# Reviewing a helical minibinder against a DUF4276 protein

A loop tryptophan, with a histidine beside it, marks this site on a DUF4276 domain-containing protein from Actinomycetes. The surrounding helices and loops mix hydrophobic side chains with charged ones.

Target sequence: MWSRSGRTAGRHFAGRTLAPELFEAGIILVPTILLTGTRAGGPSGRGGVSKWAKIEKDVRLRLGTTPHWAAVTTLLDYYGLPQDSPGMAERPAGSARRRVEYVEQQIAARIDHPRFLPYLVLHETETWVFAAAGQLGEWVEDGALAAELKRQADAAGGPECVNDGADTAPSKRLLGLYPAYNKTQDGPVSVADLGLAELRAACPHFDSWIGRLLALA

The binder has 64 residues and meets the target with two helices.

Starting binder sequence: DDEDKRAYFRQSELVMRVPDVKDKETRNKAFDIIEQIQEALVDDLERAEELLDEFEELLEEARR

Predicted structure:
Amino acid sequence: MWSRSGRTAGRHFAGRTLAPELFEAGIILVPTILLTGTRAGGPSGRGGVSKWAKIEKDVRLRLGTTPHWAAVTTLLDYYGLPQDSPGMAERPAGSARRRVEYVEQQIAARIDHPRFLPYLVLHETETWVFAAAGQLGEWVEDGALAAELKRQADAAGGPECVNDGADTAPSKRLLGLYPAYNKTQDGPVSVADLGLAELRAACPHFDSWIGRLLALA
Amino acid sequence: DDEDKRAYFRQSELVMRVPDVKDKETRNKAFDIIEQIQEALVDDLERAEELLDEFEELLEEARR
């Protein structure tokens, strides 16, 4: 089920939180859906093309069709990134941030284009819901949920440190605590209510990316 | 595909005109149309071209 979860949630976060606030700063953000499948019911995407190759093809298409735009960036979850992506097999030991920044650097080197700014979400967009724990608790009227999400984020050393193991990923933790979680509404609404400034304060890797986008203005 | 590339390029050029739109409601309509174009470009090029025409008309009216 390729097209469903992380990409869909990421577009909703970008549209609700990022695009309006970046526009006020003079940045037009155009969130798009990654083209990893076939058009209009065509053949399977496994027909001899690697999962990374499909991402690379779409990135190069965007770069080639936007010659007058300041940049092309990504909003891809680090959790579940294809294992054949540049740098994934060679990730260094160390923090999740060090590991994701290494992969971003290898992706940048592979694409090798001055307008390309890769960004991988640490670890998936549900990480940002941990930063917005209070807002989610208010949205669903569950203060105990808010307290537990905040406790887990604090214990990890911040929302971006809530780790990415198969059973420990932010989305798995969130669904375990709140099975009714709606990824296209509950999270995006809560993060938008938190706001961009507070999200940046809670998420250093995200903050660095926003700083790079704002520098394009 | 060359037809796909032309549609993506056309959208990218029209988007460059959005900062000149002063009316907030018209800008919001422009962003709504852009989202629809992005979705249509995935699997319905004919619909994408119709939306691109609508988008261009919106931008022309806003320039007046």
């Amino acid at each position: 089920m390729w097209s469903r979860s992380g990409r869909t949630a990421g577009r909703h976060f970008a549209g609700r939180t990022l695009a309006p606030e970046l526009f006020e700063a003079g940045i037009i953000l155009v969130p798009t859906i990654l083209l990893t499948g076939t058009r209009a019911g065509g053949p399977s995407g496994r027909g001899g093309v690697s999962k990374w190759a499909k991402i690379e093809k779409d990135v190069r298409l965007r770069l080639g069709t936007t010659p007058h735009w300041a940049a092309v960036t990504t909003l891809l979850d680090y959790y579940g990134l294809p294992q054949d992506s540049p740098g994934m097999a060679e990730r260094p030991a160390g923090s999740a941030r060090r590991r994701v920044e290494y992969v971003e650097q290898q992706i940048a080197a592979r694409i090798d284009h001055p307008r390309f700014l890769p960004y991988l979400v640490l670890h998936e967009t549900e990480t940002w819901v941990f930063a917005a724990a209070g807002q989610l608790g208010e949205w669903v009227e569950d203060g105990a949920l808010a307290a537990e999400l905040k406790r887990q984020a604090d214990a990890a050393g911040g929302p971006e440190c809530v780790n990415d193991g198969a059973d420990t990923a932010p989305s798995k933790r969130l669904l375990g605590l709140y099975p009714a979680y709606n990824k296209t509404q509950d999270g995006p609404v809560s993060v938008a209510d938190l706001g961009l400034a507070e999200l940046r304060a809670a998420c250093p890797h995200f903050d660095s990316w926003i700083g790079r986008l704002l520098a394009l203005a | 595909d060359d037809e796909d590339k032309r549609a993506y390029f056309r959208q990218s050029e029209l988007v460059m005109r959005v900062p000149d739109v002063k009316d907030k409601e018209t800008r919001n309509k422009a962003f709504d149309i852009i989202e629809q174009i992005q979705e249509a470009l995935v699997d319905d090029l004919e619909r994408a071209e119709e939306l691109l025409d609508e988008f261009e008309e919106l931008l022309e009216e806003a320039r007046r």

All structures and outcomes here are computed predictions, and none comes from a binding experiment. Each design changes the parent sequence, meaning the best binder so far, and is compared with it.

## 1. Tyr8Asp and Leu41Trp

Tyr8, on the binder's first helix, lies against target Leu35, Leu61, Arg62 and Thr65, while Leu41, on the second, has no lasting contact. With aspartate and tryptophan in their places, computed binding goes down sharply and the binder cannot be placed reliably. Losing the tyrosine ring is a likely cause, though the added tryptophan may contribute.

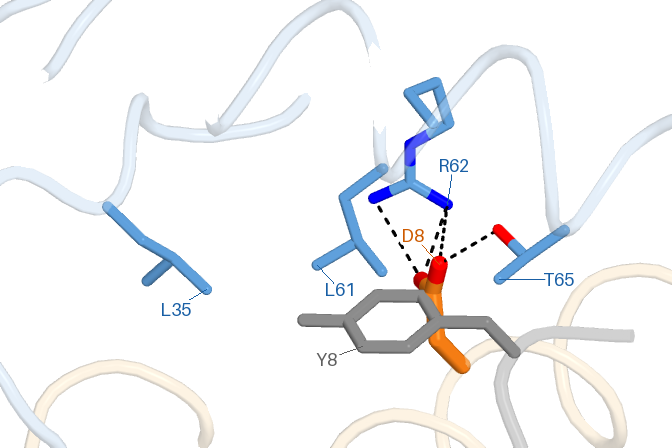
Tyr8Asp, with the old side chain in gray, the new one in orange, and target Leu35, Leu61, Arg62 and Thr65 in blue. Throughout, dashed lines are the polar contacts of just the one model drawn; some don't hold up in repeat predictions, and the text doesn't count them.

## 2. Ser12Asn and Glu39Phe

Binder Ser12, on the first helix, hydrogen-bonds to the target's Thr65 backbone and sits against Thr66 and Trp69. Glu39, on the second, forms a salt bridge with target Arg11. This design is predicted to bind much worse, and its position is uncertain. Asparagine may crowd a tight spot, and phenylalanine cannot keep the charge pair.

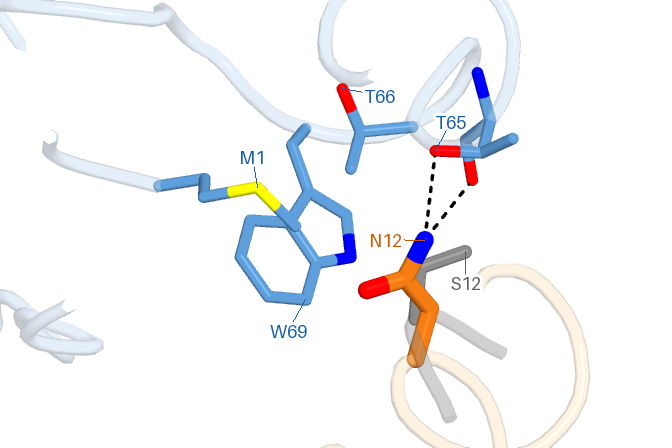
Ser12Asn beside target Thr65, Thr66 and Trp69.

## 3. Lys5Glu and Val42Ile

Lys5, early in the binder's first helix, grazes target Leu61 and Thr65, and Val42, on the second, grazes target Leu35. Computed binding is essentially unchanged, so the parent sequence stays. Glu5 rests on target Leu61, Ile42 brushes target Ile33 and Leu35, and binder Gln38 gains a hydrogen bond to target Thr32, all without a net benefit.

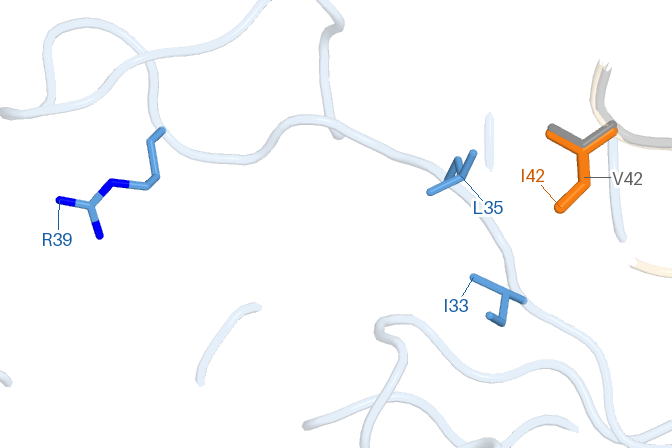
Val42Ile near target Ile33, Leu35 and Arg39.

## 4. Glu13Leu

Glu13, on the binder's first helix, hydrogen-bonds to target His68. With leucine there, the design is predicted to bind worse, and no dependable complex emerges. Leucine's side chain cannot form that bond, which suggests the polar contact helps anchor the starting binder.

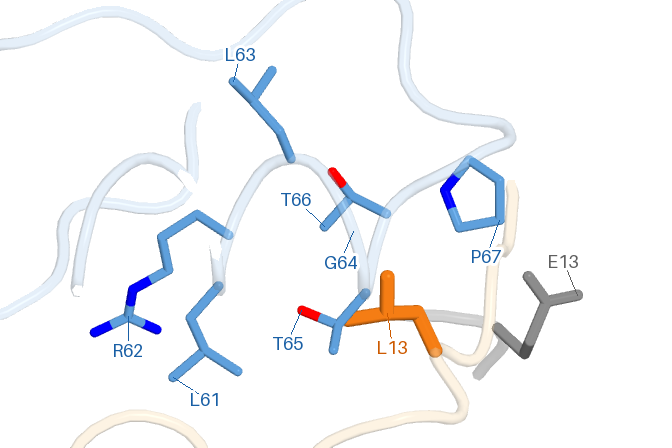
Glu13Leu, laid onto the parent's pose, with target residues Leu61 through Pro67.

## 5. Ser12Ala and Gln38Asn

Both changes shorten a side chain. Binder Ser12 bonds to the target's Thr65 backbone, and Gln38, on the second helix, contacts target Val30 and Thr32 and hydrogen-bonds to Arg62. Computed binding goes up, and this becomes the parent sequence.

Ala12 lightly touches target Thr65, Thr66 and Trp69, and Asn38 keeps the bond to target Arg62. The binder shifts: its Asp4 forms a salt bridge with target Lys57, and its Tyr8 and Gln11 hydrogen-bond to target Asp58 and Arg62, respectively. Some packing against target Ile28, Pro67 and His68 is lost. The smaller side chains may permit a better seating, but neither can be credited alone.

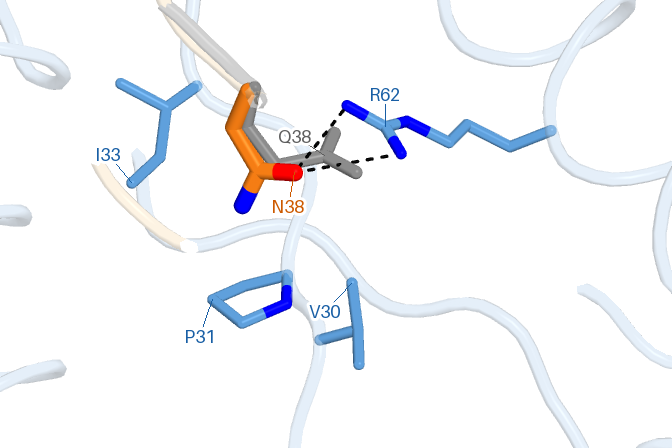
Gln38Asn, with the old binder laid onto the new pose, near target Val30, Pro31, Ile33 and Arg62.

## 6. Lys5Glu and Phe31Trp

Binder Lys5 skims target Leu61 and Thr65, while Phe31, on the second helix, lies against target Ala19, Pro20 and Phe23. Computed binding drops steeply with this pair, leaving no trustworthy placement. The larger ring may fit poorly in this parent, or the charge reversal may be costly in an already acidic stretch of the binder.

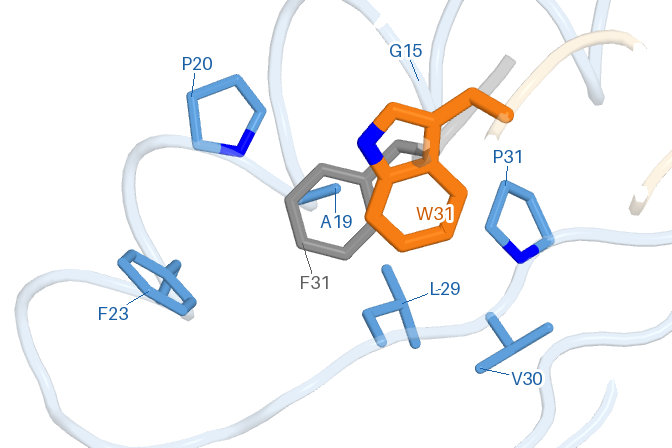
Phe31Trp among target Ala19, Pro20, Phe23 and Leu29.

## 7. Lys5Ile, Asn28Leu and Glu35Phe

Three polar binder residues become hydrophobic. Lys5 grazes target Leu61 and Thr65; on the second helix, Asn28 just reaches target Pro20 and Glu35 rests against target Arg11. The design is predicted to bind worse. Ile5 remains marginal, Leu28 settles on target Pro20, and Phe35 contacts target Arg11, Ala14, Pro31 and Ile33. These added contacts do not explain the decline.

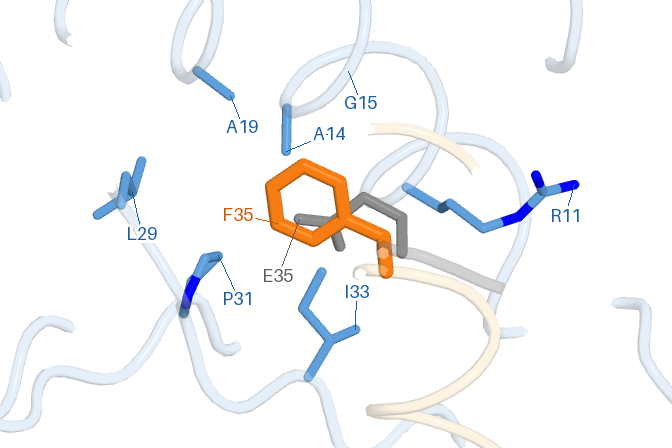
Glu35Phe with target Arg11, Ala14, Pro31 and Ile33.

## 8. Tyr8Arg, Ala12Val and Leu41Met

Binder Tyr8 hydrogen-bonds to target Asp58 and lies along Leu61, Arg62 and Thr65. Ala12 lightly meets target Thr65, Thr66 and Trp69, and Leu41 brushes target Arg62. Computed binding goes far down, and the arrangement of the complex is unclear. Losing the aromatic ring or forcing a branched side chain into position 12 could each be responsible.

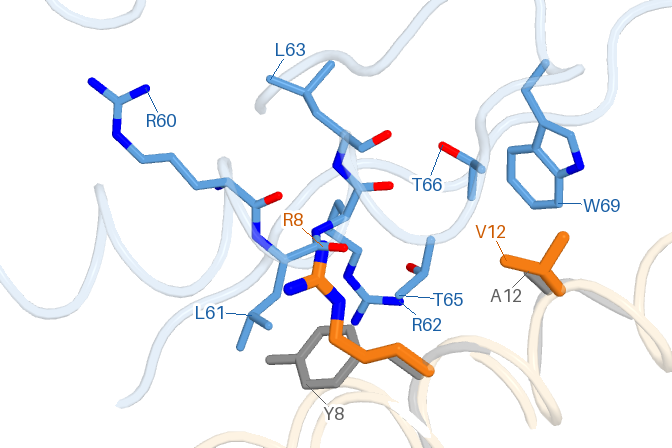
Tyr8Arg and Ala12Val, laid onto the parent's pose, with target Leu61, Arg62, Thr65 and Trp69.

## 9. Met16Asp, Gln36Glu and Val42Leu

Met16, on the binder's first helix, leans on target Trp69. On the second, Gln36 grazes target Arg11 and Val42 contacts target Leu35 and Lys54. The design is predicted to bind better, and all three changes are carried forward.

Asp16 hydrogen-bonds to target His68 and Trp69, Leu42 meets target Leu34 and Asp58, and Glu36 has no persistent partner. Binder Glu35 picks up target Ile33, while binder Glu39 loses its salt bridge to target Arg11. A carboxylate suits the ring NH groups of histidine and tryptophan, so Asp16 is a plausible contributor, although its effect is not isolated.

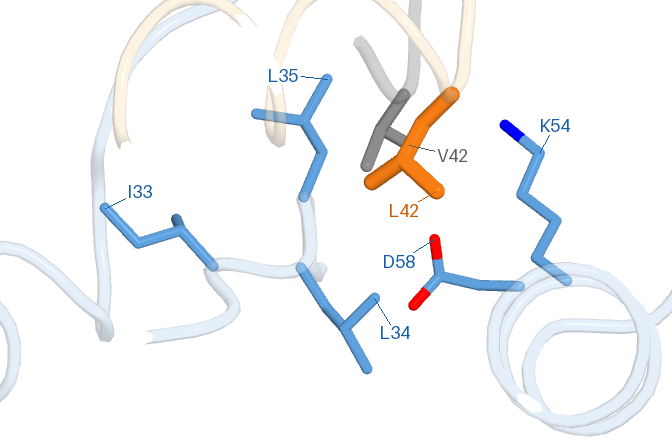
Val42Leu beside target Leu34, Leu35, Lys54 and Asp58.

## 10. Tyr8Asn

This change alone replaces the binder ring that lies across target Asp58, Leu61, Arg62 and Thr65 and hydrogen-bonds to Asp58. Computed binding falls a long way, with no reliable binding mode. Asparagine is probably too short to supply both the broad packing and the hydrogen bond, and loss of the ring also fits the aspartate and arginine results.

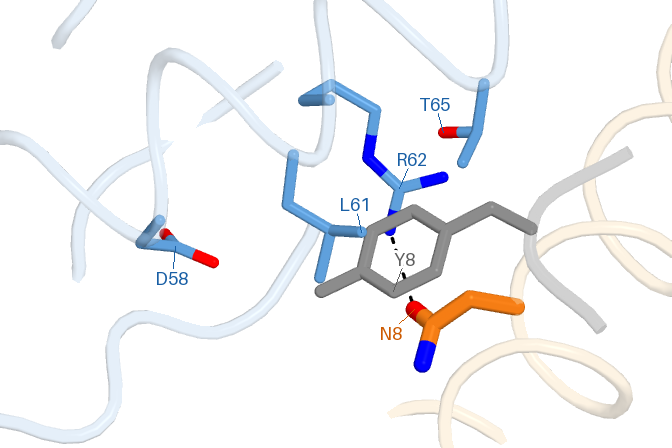
Tyr8Asn with target Asp58, Leu61, Arg62 and Thr65.

## 11. Ala12Arg, Asp16Asn and Leu42Phe

Binder Ala12 sits close to target Thr65, Thr66 and Trp69, Asp16 bonds to target His68 and Trp69, and Leu42 contacts target Leu34 and Asp58. Predicted binding is much worse, and the binder finds no clear seat. Extra bulk at position 12 or 42 may be the cause, as may the lost charge at 16.

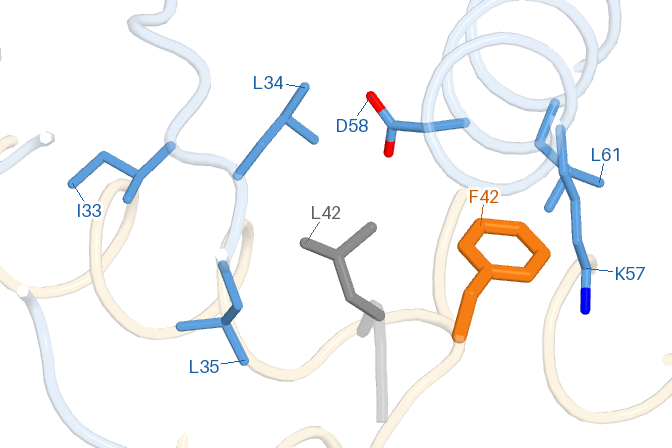
Leu42Phe, laid onto the parent's pose, with target Leu34, Leu35 and Asp58.

## 12. Tyr8His, Asp16Gln and Glu39Trp

In the parent sequence, Tyr8 bonds to target Asp58, Asp16 bonds to target His68 and Trp69, and Glu39 lies against target Trp2 and Leu35. Changing all three sends computed binding sharply down. The model is too uncertain to show new contacts. Histidine's smaller, more polar ring may be a poor substitute for tyrosine, but the other changes could matter as much.

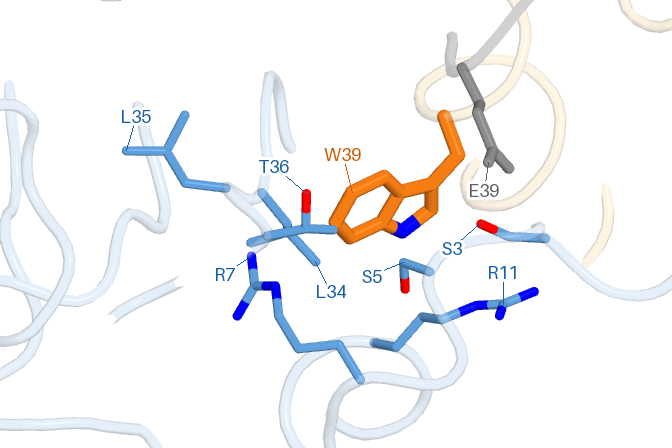
Glu39Trp near target Arg7, Arg11, Leu34 and Leu35.

## 13. Leu42Tyr

Binder Leu42 rests against target Leu34 and Asp58. With tyrosine as the only change, the design is predicted to bind far worse. Tyr42 reaches the same residues, but packing is lost between binder Asp16 and target His68, and between binder Glu35 and target Ile33. The ring may nudge the binder out of place, a reading consistent with the phenylalanine design and with the tolerance of valine, isoleucine and leucine.

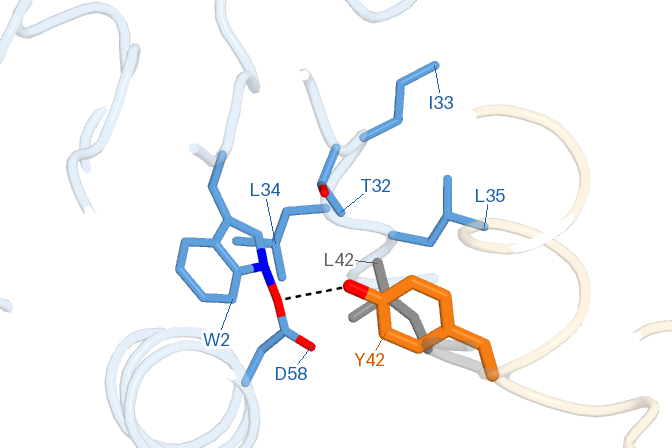
Leu42Tyr with target Ile33, Leu34, Leu35 and Asp58.

## 14. Phe31His

Binder Phe31 contacts target Ala19 in the current parent sequence. Histidine brings a large fall in computed binding, and the binder's position becomes doubtful. This nonpolar part of the target probably needs a larger, more hydrophobic ring.

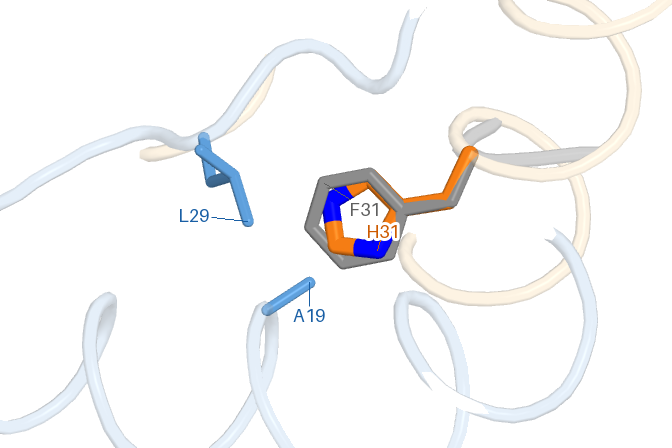
Phe31His, laid onto the parent's pose, with target Ala19 and Leu29.

## 15. Phe31Trp

The same binder phenylalanine, against target Ala19, now becomes tryptophan. Computed binding goes up, and the change joins the parent sequence. Trp31 lies on target Pro20 and Phe23, where its broader ring probably buries more nonpolar surface. Design 6 includes this change too, so the drop there may reflect the accompanying Lys5Glu, the earlier parent, or both.

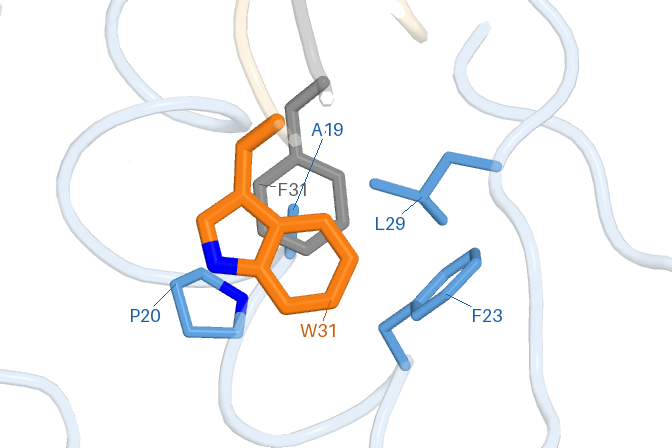
Phe31Trp beside target Ala19, Pro20, Phe23 and Leu29.

## 16. Phe9Glu and Glu35Phe

Phe9, on the binder's first helix, touches target Thr65, and Glu35 rests on target Arg11. This design is predicted to bind better and becomes the parent sequence.

Glu9 keeps the contact with target Thr65, while Phe35 nestles among target Arg11, Ala14, Gly15, Ala19, Leu29, Pro31 and Ile33. Binder Trp31 also reaches target Ile28, and binder Glu39 regains its salt bridge with target Arg11. Filling this largely nonpolar hollow is a likely benefit. However, Glu35Phe is not tested alone, and its appearance in design 7 suggests that context matters.

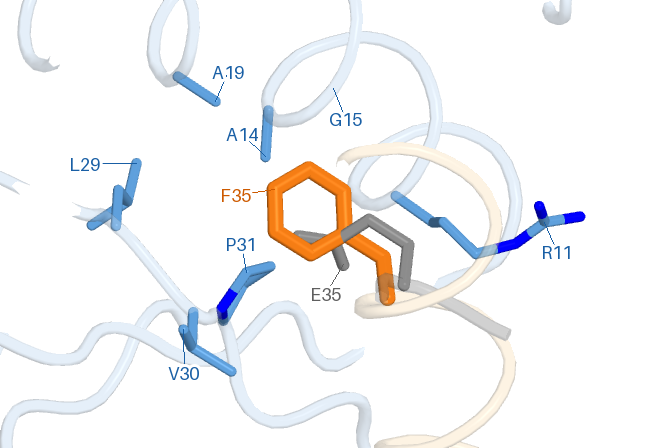
Glu35Phe among target Arg11, Ala14, Gly15, Ala19, Leu29 and Pro31.

## 17. Asp16Lys

This change reverses the charge of the binder residue that hydrogen-bonds to target His68 and Trp69. Computed binding goes down. Lys16 only grazes target Trp69, binder Val15 loses target Val30, and binder Arg27 loses target Phe23 and Glu24, although binder Pro19 gains target Phe23. Lysine's charged amine cannot accept hydrogen bonds, which probably loosens this end of the interface.

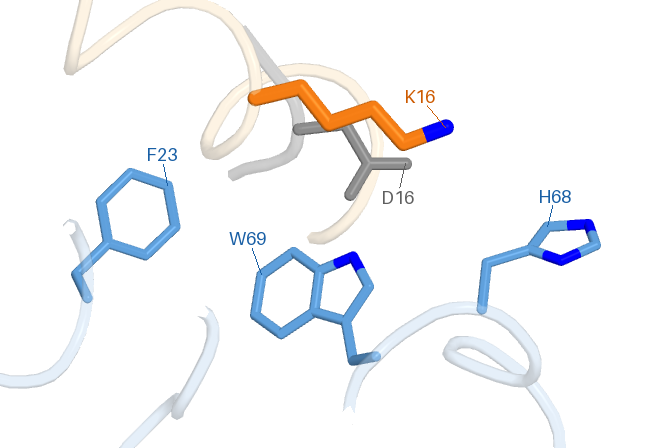
Asp16Lys with target Phe23, His68 and Trp69.

## 18. Asp1Gln, Tyr8Lys and Glu39Trp

Asp1, at the binder's tip, brushes target Lys57, and Tyr8 spans the target helix from Asp58 to Thr65. Glu39 pairs with target Arg11 and touches Ile33 and Leu35. The design is predicted to bind much worse, with no dependable placement. Removing the tyrosine is again a likely cause, and the lost charge pair may add to it.

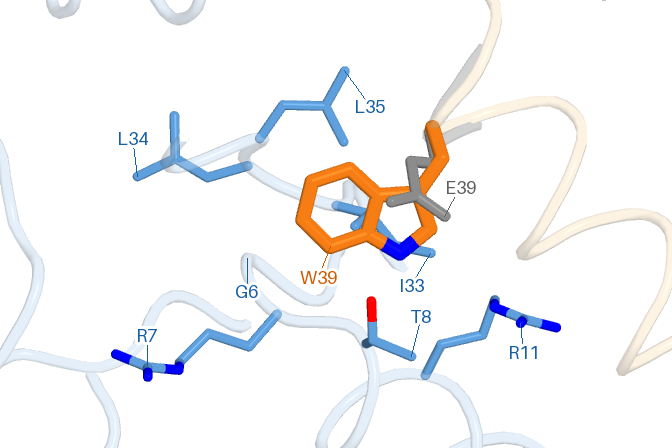
Glu39Trp, laid onto the parent's pose, with target Arg11, Ile33 and Leu35.

## The resulting binder

Design 16 is the best overall. It has a confidently modelled interface and is predicted to bind far better than the start. It carries Phe9Glu, Ser12Ala, Met16Asp, Phe31Trp, Glu35Phe, Gln36Glu, Gln38Asn and Val42Leu.

Final binder sequence: DDEDKRAYERQAELVDRVPDVKDKETRNKAWDIIFEINEALLDDLERAEELLDEFEELLEEARR

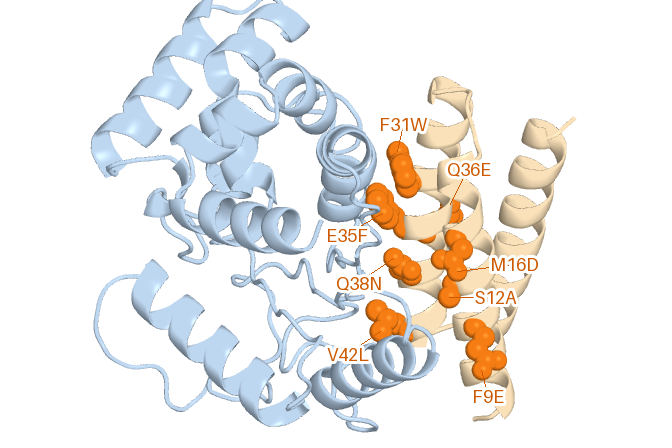
The final complex, with the target in pale blue, the binder in pale orange, and side chains that differ from the start as orange spheres.

## What the predictions favor

On the binder's first helix, the predictions favor tyrosine at position 8, lying along target Leu61, Arg62 and Thr65 and bonding to Asp58. Every design that replaces it is predicted to bind far worse. Position 12 appears to need a small residue beside target Trp69, though it is never changed alone. Position 16 suits aspartate, a short hydrogen-bond acceptor for target His68 and Trp69.

On the second helix, they favor large hydrophobic rings: tryptophan at 31 against target Pro20 and Phe23 and, less certainly, phenylalanine at 35 between target Ala14 and Pro31. Position 42 suits an aliphatic side chain such as leucine. Polar contacts complete the modelled interface, with binder Gln11 and Asn38 bonding to target Arg62, and binder Asp4, Arg27 and Glu39 pairing with target Lys57, Glu24 and Arg11, respectively.

Single changes argue against asparagine at binder position 8, lysine at 16, histidine at 31, tyrosine at 42 and, in the starting pose, leucine at 13. Side chains larger than serine at 12 and aromatic rings at 39 also look best avoided, although those predictions come only from combined changes.